Designing an antibody against a NIPSNAP family protein

The binder covers a patch where helices, strands and loops meet on a NIPSNAP family protein from Nocardia cyriacigeorgica. This surface mixes hydrophobic and charged side chains with backbone groups open to hydrogen bonding. The binder is an antibody Fv, made of VH and VL. All structures and changes in binding here are predictions, not measurements.

Target sequence: MRIYQLRMYTLATWDALERYRSVHYLRHLTSFPAFDIGLHGLWAEDSDVPRLYALLSYPAHADPADVAARYLASPELRSDMEGFDTADILEVTATQLTPAPGSPML

Starting design: VH: QVQLVQSGAEVKKPGASVKVSCKGSGYTEIFFGTHWVRQAPGQRLEWIGEINAITLEPKYNQKFKGRVTLTVDISASTAYMELSSLRSEDTAVYYCARRRVAGISYIWGQGTLVTVSS VL: DVVMTQSPLSLPVTPGEPASISCRSSQSLPPYQSRLLFNWYLQKPGQSPQLLIYGASNRASGVPDRFSGSGSGTDFTLKISRVEAEDVGVYYCMQRYGSALTFGQGTKVEIK

Backbone model:
Amino acid sequence: MRIYQLRMYTLATWDALERYRSVHYLRHLTSFPAFDIGLHGLWAEDSDVPRLYALLSYPAHADPADVAARYLASPELRSDMEGFDTADILEVTATQLTPAPGSPML
Amino acid sequence: QVQLVQSGAEVKKPGASVKVSCKGSGYTEIFFGTHWVRQAPGQRLEWIGEINAITLEPKYNQKFKGRVTLTVDISASTAYMELSSLRSEDTAVYYCARRRVAGISYIWGQGTLVTVSS
Amino acid sequence: DVVMTQSPLSLPVTPGEPASISCRSSQSLPPYQSRLLFNWYLQKPGQSPQLLIYGASNRASGVPDRFSGSGSGTDFTLKISRVEAEDVGVYYCMQRYGSALTFGQGTKVEIK
């Protein structure tokens, strides 16, 4: 039913990754519901590269690019990111996912 | 590809100031930073500084610190570069560039020629 | 201060022949950043710089497959397998260091 995205963030340093995942990304638990965005998980890659993965979902009838644009233009974005230097986010990628039949996430 | 739109060419006297604008058309990458770069005739591209809408703290190439001020107007999706105490050496094309939200590449403005003549 | 050094600075070519441009950084970045933050640009006469290669080796949208990039650490190379007339202009390497964008001197490619 919902549209899922796996997002990957490459951070400049491990300190930046820790701040991003433990402070700024967790603020999304409060802000994302206003945009009908689900945050289902947040993981650091087990590697020498400071990469963070987040699993997001969007309503089945929504265009995820349009929902993201509304969020990015919002006061919620500014509040979520307050105190974080966005230059420390080196790369962001997103992979769209469709639930398989019988998936526990629909 | 979307281009950023910069203000028009300027002719200035030494000692004056110039303010160049850089407007994105409905674009949200202003939060990931707007860079300013210049190119004097026959010279390489030279980074001036960066500002983003989250921190509002500009970062400057030390060469220009004290003479350059970077600002942003989020509601207008517009960044500004003001350069003061102009010298003839400041004659250059000034570019803005914004980082794409999802990528490691940049979108560039068309450039603004600033001519400083005594 | 980080310096990016391009070679050659002037490259006259005959159409149909290959061309190669090198770029060397005076400082290295962590391995995962050195390629990720490295780009090649082409500036055609009277235009702003246009992205050609990002992440050291990925062609930007619309860039012909005769362009290829390679390298890591401090040494990067742009190759054009068969130069066309529309490929003339000044080629710049760029790498980001922190917030700063550092450019090479430029390589002027022209038809001889």

Numbering runs sequentially along each chain, not by an antibody scheme. Binder residues are labelled VH or VL, and unlabelled residues belong to the target. Each trial mutates the parent sequence, the best design so far, and is compared with it.

Trial 1 makes VH R99→F in CDR-H3, where the arginine hydrogen bonds to the backbone of target T86 and I89. The mutation is predicted to be strongly deleterious and is dropped. The variant cannot be placed reliably on the target, so its contacts are unknown. A phenyl ring cannot donate those hydrogen bonds, which likely explains the loss.

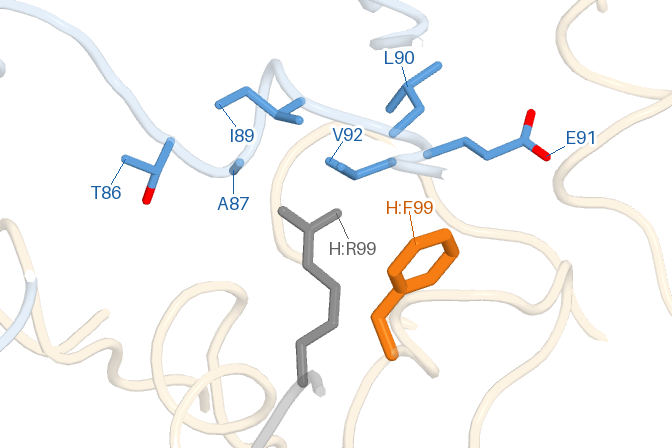
VH R99→F near target T86, I89 and L90, with the old side chain gray, the new one orange and target residues blue. Each close-up shows one of several predicted models, with close polar atoms joined by dashes; the text goes by what most predictions agree on, which may be fewer bonds.

Trial 2 combines VH T28→Y/VH F31→M/VL Y32→N. The threonine touches L72, and the phenylalanine lies against L77 and R78 while its backbone bonds to T86. The tyrosine covers T10, V49 and P50 and bonds to the A12 backbone. This variant is expected to be a weaker binder, and the parent stays. VH Y28 finds no lasting partner, VH M31 touches L72, and VL N32 bonds to the L11 backbone. Lost aromatic packing is a plausible cause, though no single mutation can be blamed.

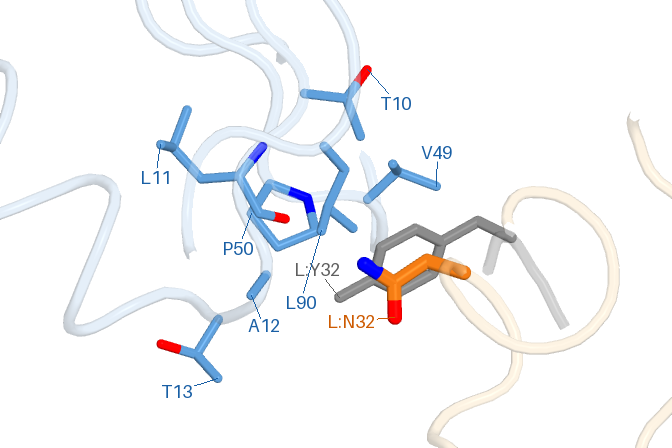
VL Y32→N beside target T10, L11, A12, V49 and P50.

Trial 3 tests VH N52→T/VL Y32→R. The asparagine grazes D85 and T86, while the tyrosine covers T10, V49 and P50. The pair is predicted to be deleterious and is discarded. The antibody shifts, VH T52 only brushes T86, and VL R32 keeps contact with V49 but comes close to target R51. Repulsion between these positive charges may add to the cost of losing the ring.

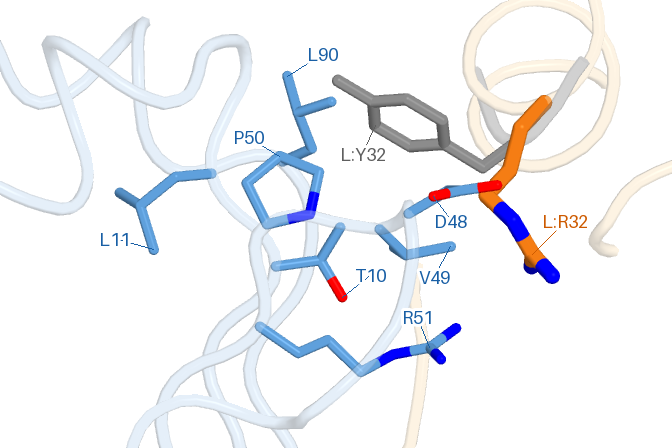
VL Y32→R beside target V49, P50 and R51.

Trial 4 makes VH A102→I in CDR-H3, where the alanine scarcely reaches V92 and T93. The result is expected to be a stronger binder and becomes the parent sequence. Isoleucine rests against both residues, VH G103 gains a backbone-to-backbone hydrogen bond with V92, VH V101 meets L72, and VL R96 settles against A87. The larger hydrophobic side chain probably fills spare room and steadies the loop along the target strand.

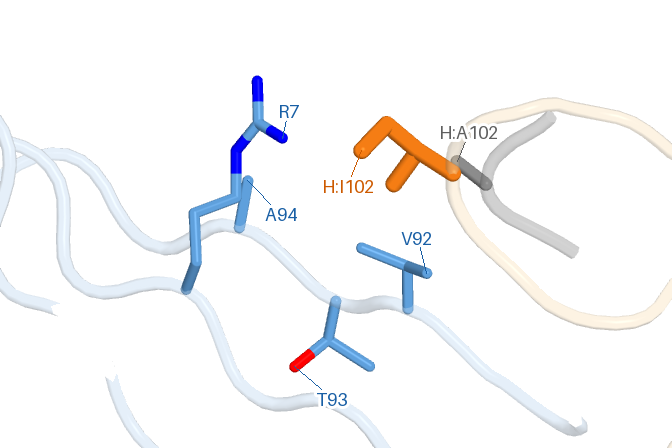
VH A102→I beside target V92, T93 and A94.

Trial 5 introduces VH T28→L in CDR-H1, where the threonine now only skims A69, L72 and A73. The mutation is predicted to be deleterious and is not kept. Leucine does reach L72, but VH V101 loses its own contact there, VL R96 eases off A87, and VH R99 trades a backbone bond at L90 for one at T86. The new contact seems to come at the expense of existing ones.

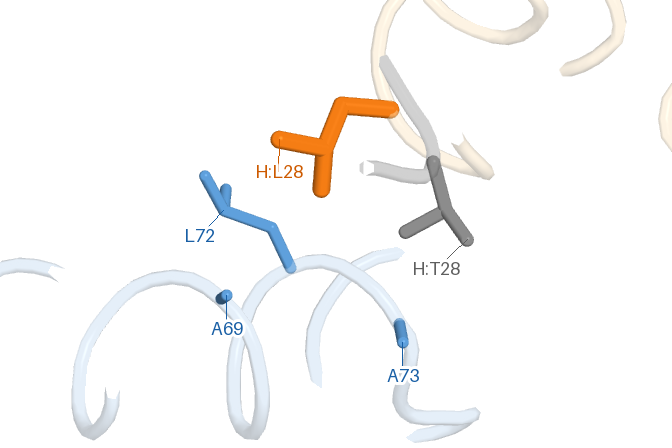
VH T28→L beside target A69, L72 and A73.

Trial 6 pairs VH I30→T/VH N52→D. The isoleucine has no consistent partner, and the asparagine lightly touches D85 and T86. Together the mutations are predicted to be beneficial, and both are carried forward. VH T30 remains unengaged, while VH D52 hydrogen bonds to the T86 backbone despite lying near the negative D85. VH F31 gains I89 as some packing elsewhere is lost. The new bond may outweigh the repulsion, but the two mutations are not tested separately.

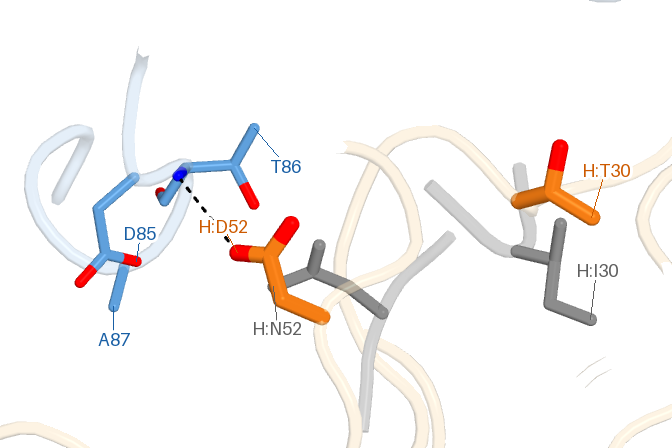
VH I30→T/VH N52→D with target D85, T86 and A87.

Trial 7 makes VH D52→N/VH I102→A, replacing the aspartate that bonds to T86 and the isoleucine that rests on V92. A weaker binder is expected, so the parent is retained. Both restored residues make only glancing contact, although VH F31 regains its backbone bond to T86. Since VH T30 is still present, the comparison suggests that VH D52, VH I102 or both contribute to the parent's advantage.

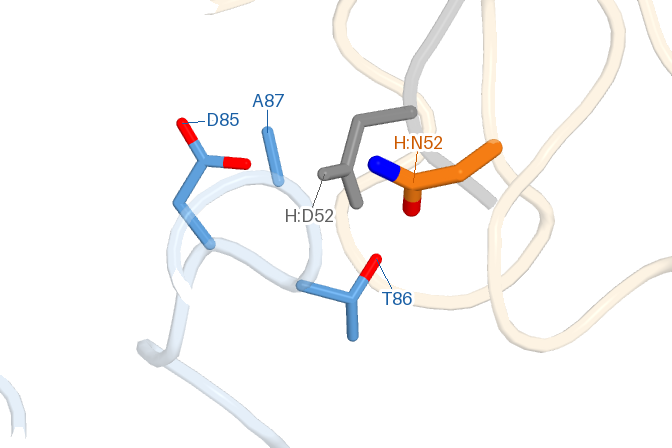
VH D52→N beside target D85, T86 and A87.

Trial 8 tries VH G33→I/VH T55→F/VH I102→D. The glycine and threonine just reach T86 and F84, respectively, and the isoleucine lies against V92. The set is predicted to be deleterious and is left behind. VH F55 gains M81 and E82, but VH I33 adds little and VH D102 merely grazes E91 and V92. The antibody moves, costing VH F31 and VH F32 some packing. Putting a negative charge near E91 in place of a hydrophobic contact may be part of the problem.

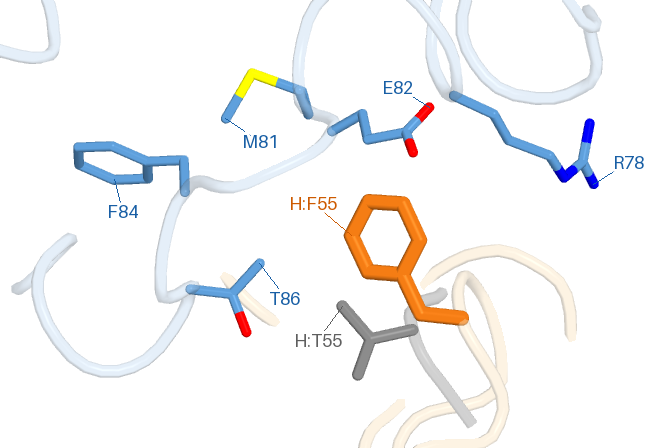
VH T55→F near target M81, E82 and F84, with the old binder superimposed on the new pose.

Trial 9 combines VH F32→K/VH R99→N. The ring sits against T86 and I89, and the arginine bonds to the backbone of I89 and L90. This design is expected to be a much weaker binder and is rejected. VH K32 hardly reaches T86 and A87, VH N99 holds nothing, and the antibody shifts, with VH F31 leaving L77, M81 and T86. Asparagine is probably too short to replace arginine, though the lysine may share the blame.

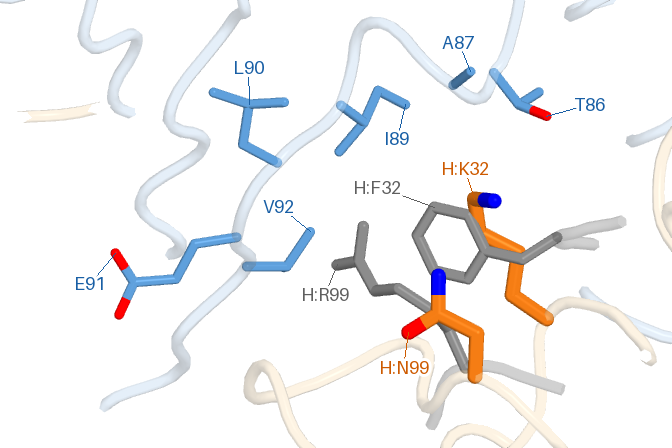
VH F32→K/VH R99→N with target T86, A87, I89 and L90.

Trial 10 changes that same ring alone, with VH F32→L at the contact with T86 and I89. The mutation is predicted to be neutral, and the parent sequence stands. Leucine makes no stable contact and VH F31 loses packing, but VH D52, VH I54 and VH R99 all gain contacts with T86. These neighbours appear to compensate, so a lost contact need not mean a net loss.

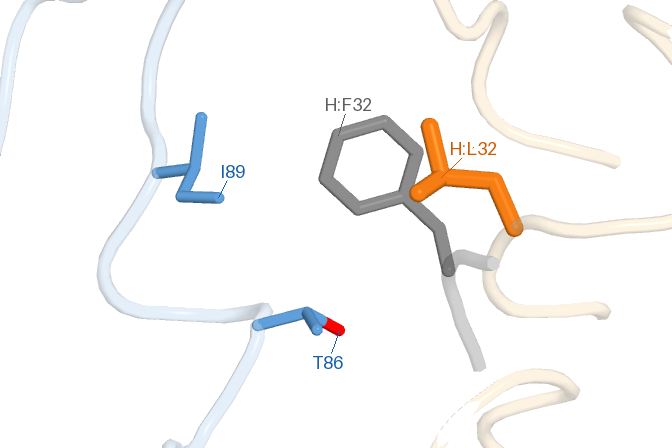
VH F32→L beside target T86 and I89.

Trial 11 makes VL Y32→W/VL A56→V/VL Y97→L. Only the first of these residues engages the target, covering T10, V49 and P50 and bonding to the A12 backbone. The variant is expected to be a stronger binder, and all three mutations enter the parent sequence. VL W32 covers the same patch without the hydrogen bond, while the other two remain unengaged. Across the interface, VH T30 gains A69 and L72 and VH D52 rests on T86, as VH F31 loses packing. The broader ring may suit this largely nonpolar patch, but indirect effects of the other mutations cannot be excluded.

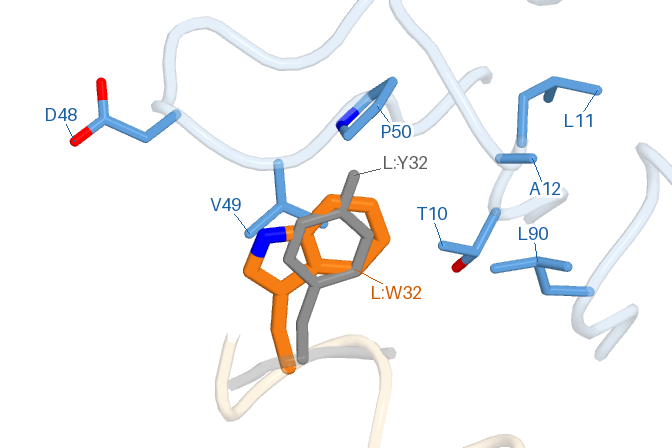
VL Y32→W beside target T10, V49 and P50.

Trial 12 tests VH R99→K/VL L37→A/VL G98→S. The arginine bonds to the backbone of T86 and I89, the leucine touches L90, and the glycine skims A87. The combination is predicted to be strongly deleterious and is dropped. VH K99 now lies against L90 and bonds to its backbone, VL A37 loses contact, and VL S98 still only skims A87. Packing around CDR-H1 also rearranges. Lysine keeps the charge but lacks arginine's branched set of hydrogen bond donors, which may matter alongside the lost leucine contact.

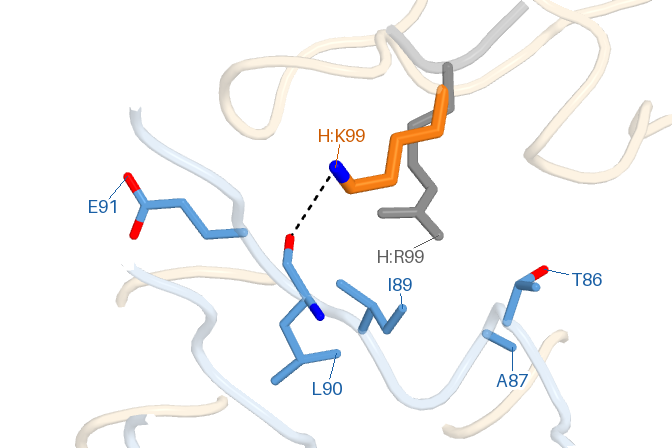
VH R99→K beside target T86, I89 and L90.

Trial 13 makes VH T34→N at a CDR-H1 position with no regular partner on the target. The change is predicted to be neutral and is not adopted. Asparagine is equally unengaged. Elsewhere VH F32 gains V92 while VH D52 approaches the like charge of D85, effects that may be small or may cancel.

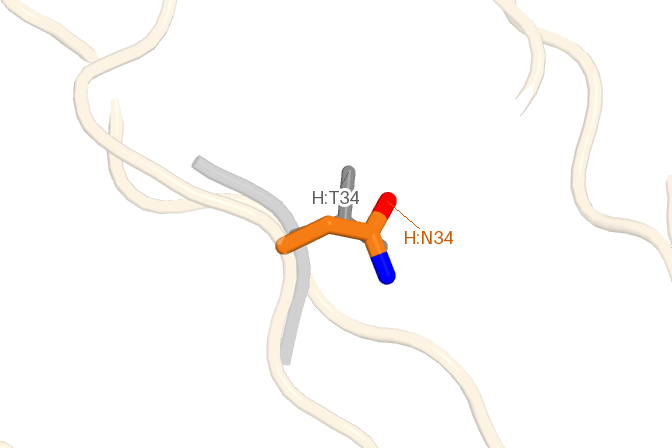
VH T34→N, with no target residue near enough to be drawn.

Trial 14 combines VH T30→F/VH F32→L/VH I54→L. The threonine touches A69 and L72, the phenylalanine T86 and I89, and the isoleucine L77, M81 and T86. The outcome is expected to be a weaker binder, leaving the parent in place. VH F30 has no firm contact, VH L32 only brushes T86, and VH L54 keeps T86 alone. VH R99 also loses its bond to T86. Because VH F32→L was neutral in an earlier parent, lost helix contacts at the other two positions are a plausible cause.

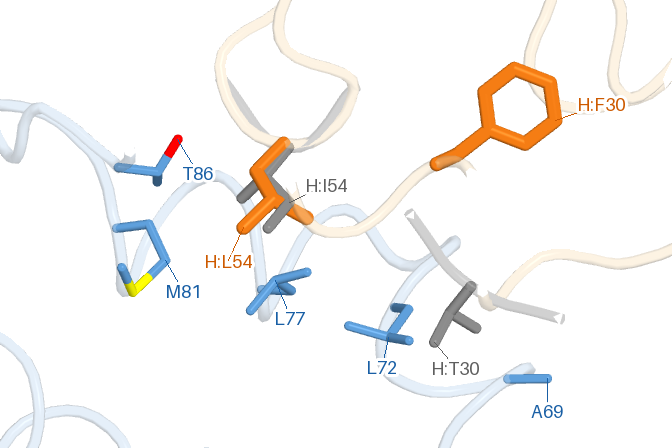
VH T30→F/VH I54→L with target A69, L72, L77, M81 and T86.

Trial 15 introduces VH Y27→P, where the tyrosine makes marginal contact with D66. This is predicted to be neutral, and the tyrosine stays. Proline does not engage the target and the other contacts persist, suggesting that this peripheral position contributes little.

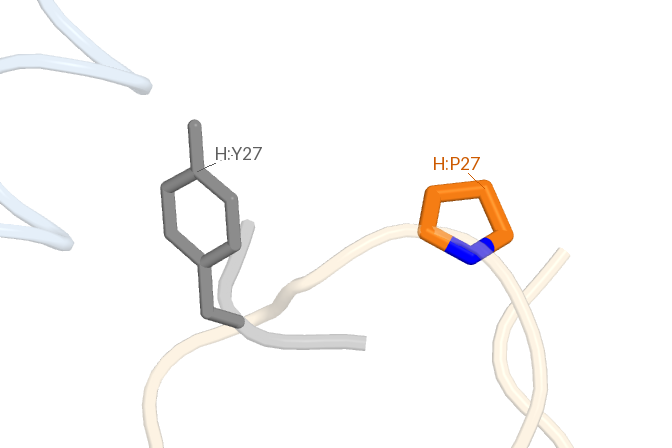
VH Y27→P, with the old binder superimposed on the new pose and no target residue near enough to be drawn.

Trial 16 makes VL L36→Q/VL S99→V. The leucine nestles against T10, L90 and E91, and the serine grazes A87. This variant is expected to be a much weaker binder and is discarded. VL Q36 keeps L90 and E91 and adds a hydrogen bond to E91, but loses T10. VL V99 still only grazes A87, and VL W32 gains a bond to the A12 backbone. Burying a polar amide in place of leucine may be costly, but the contacts do not explain so large a loss.

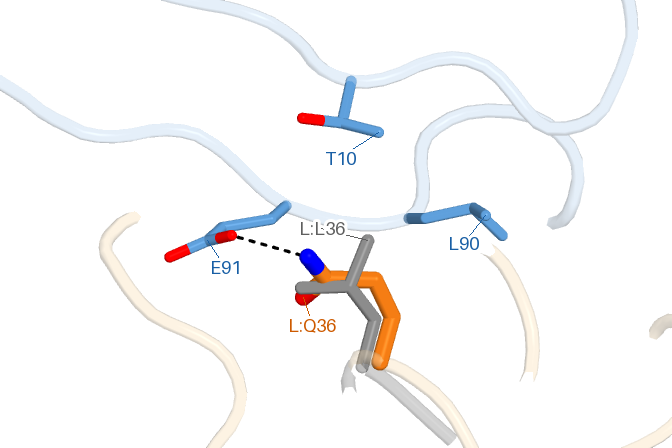
VL L36→Q beside target T10, L90 and E91.

The best design comes from trial 11 and carries VH I30→T/VH N52→D/VH A102→I together with VL Y32→W/VL A56→V/VL Y97→L. It is expected to be a much stronger binder than the starting design, and its interface is modelled with confidence.

Final design: VH: QVQLVQSGAEVKKPGASVKVSCKGSGYTETFFGTHWVRQAPGQRLEWIGEIDAITLEPKYNQKFKGRVTLTVDISASTAYMELSSLRSEDTAVYYCARRRVIGISYIWGQGTLVTVSS VL: DVVMTQSPLSLPVTPGEPASISCRSSQSLPPWQSRLLFNWYLQKPGQSPQLLIYGVSNRASGVPDRFSGSGSGTDFTLKISRVEAEDVGVYYCMQRLGSALTFGQGTKVEIK

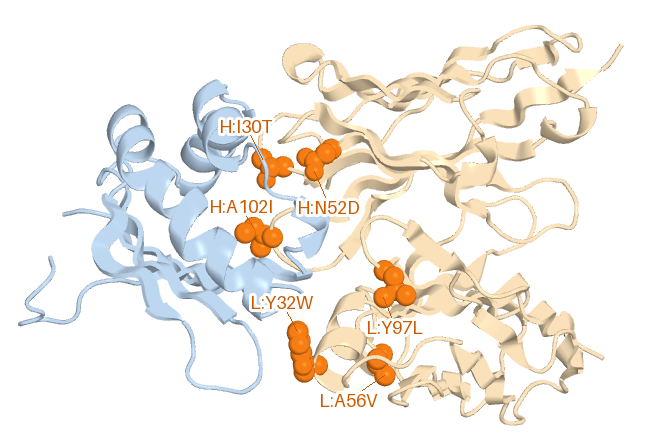
The final complex, with the target pale blue, the binder pale orange and side chains that differ from the start as orange spheres.

For this target, the predictions favor hydrogen bonds to exposed backbone, surrounded by hydrophobic packing. They favor arginine at VH 99, reaching the T86 and I89 backbone, and isoleucine at VH 102 against V92, the only gain traced to a single mutation. With less certainty, because the mutations came in groups, they favor aspartate at VH 52 by T86, threonine at VH 30 and isoleucine at VH 54 against the helices, a large aromatic at VL 32 over T10, V49 and P50, and leucines at VL 36 and VL 37 around L90. The salt bridge from VH K59 to D85 persists but is untested.

The predictions tolerate the single substitutions tried at VH 27, VH 32 and VH 34. They argue against replacing VH R99, bringing positive charge near target R51, or placing polar side chains at the hydrophobic contacts of VH 102 and VL 36. An added contact is best judged together with those it displaces.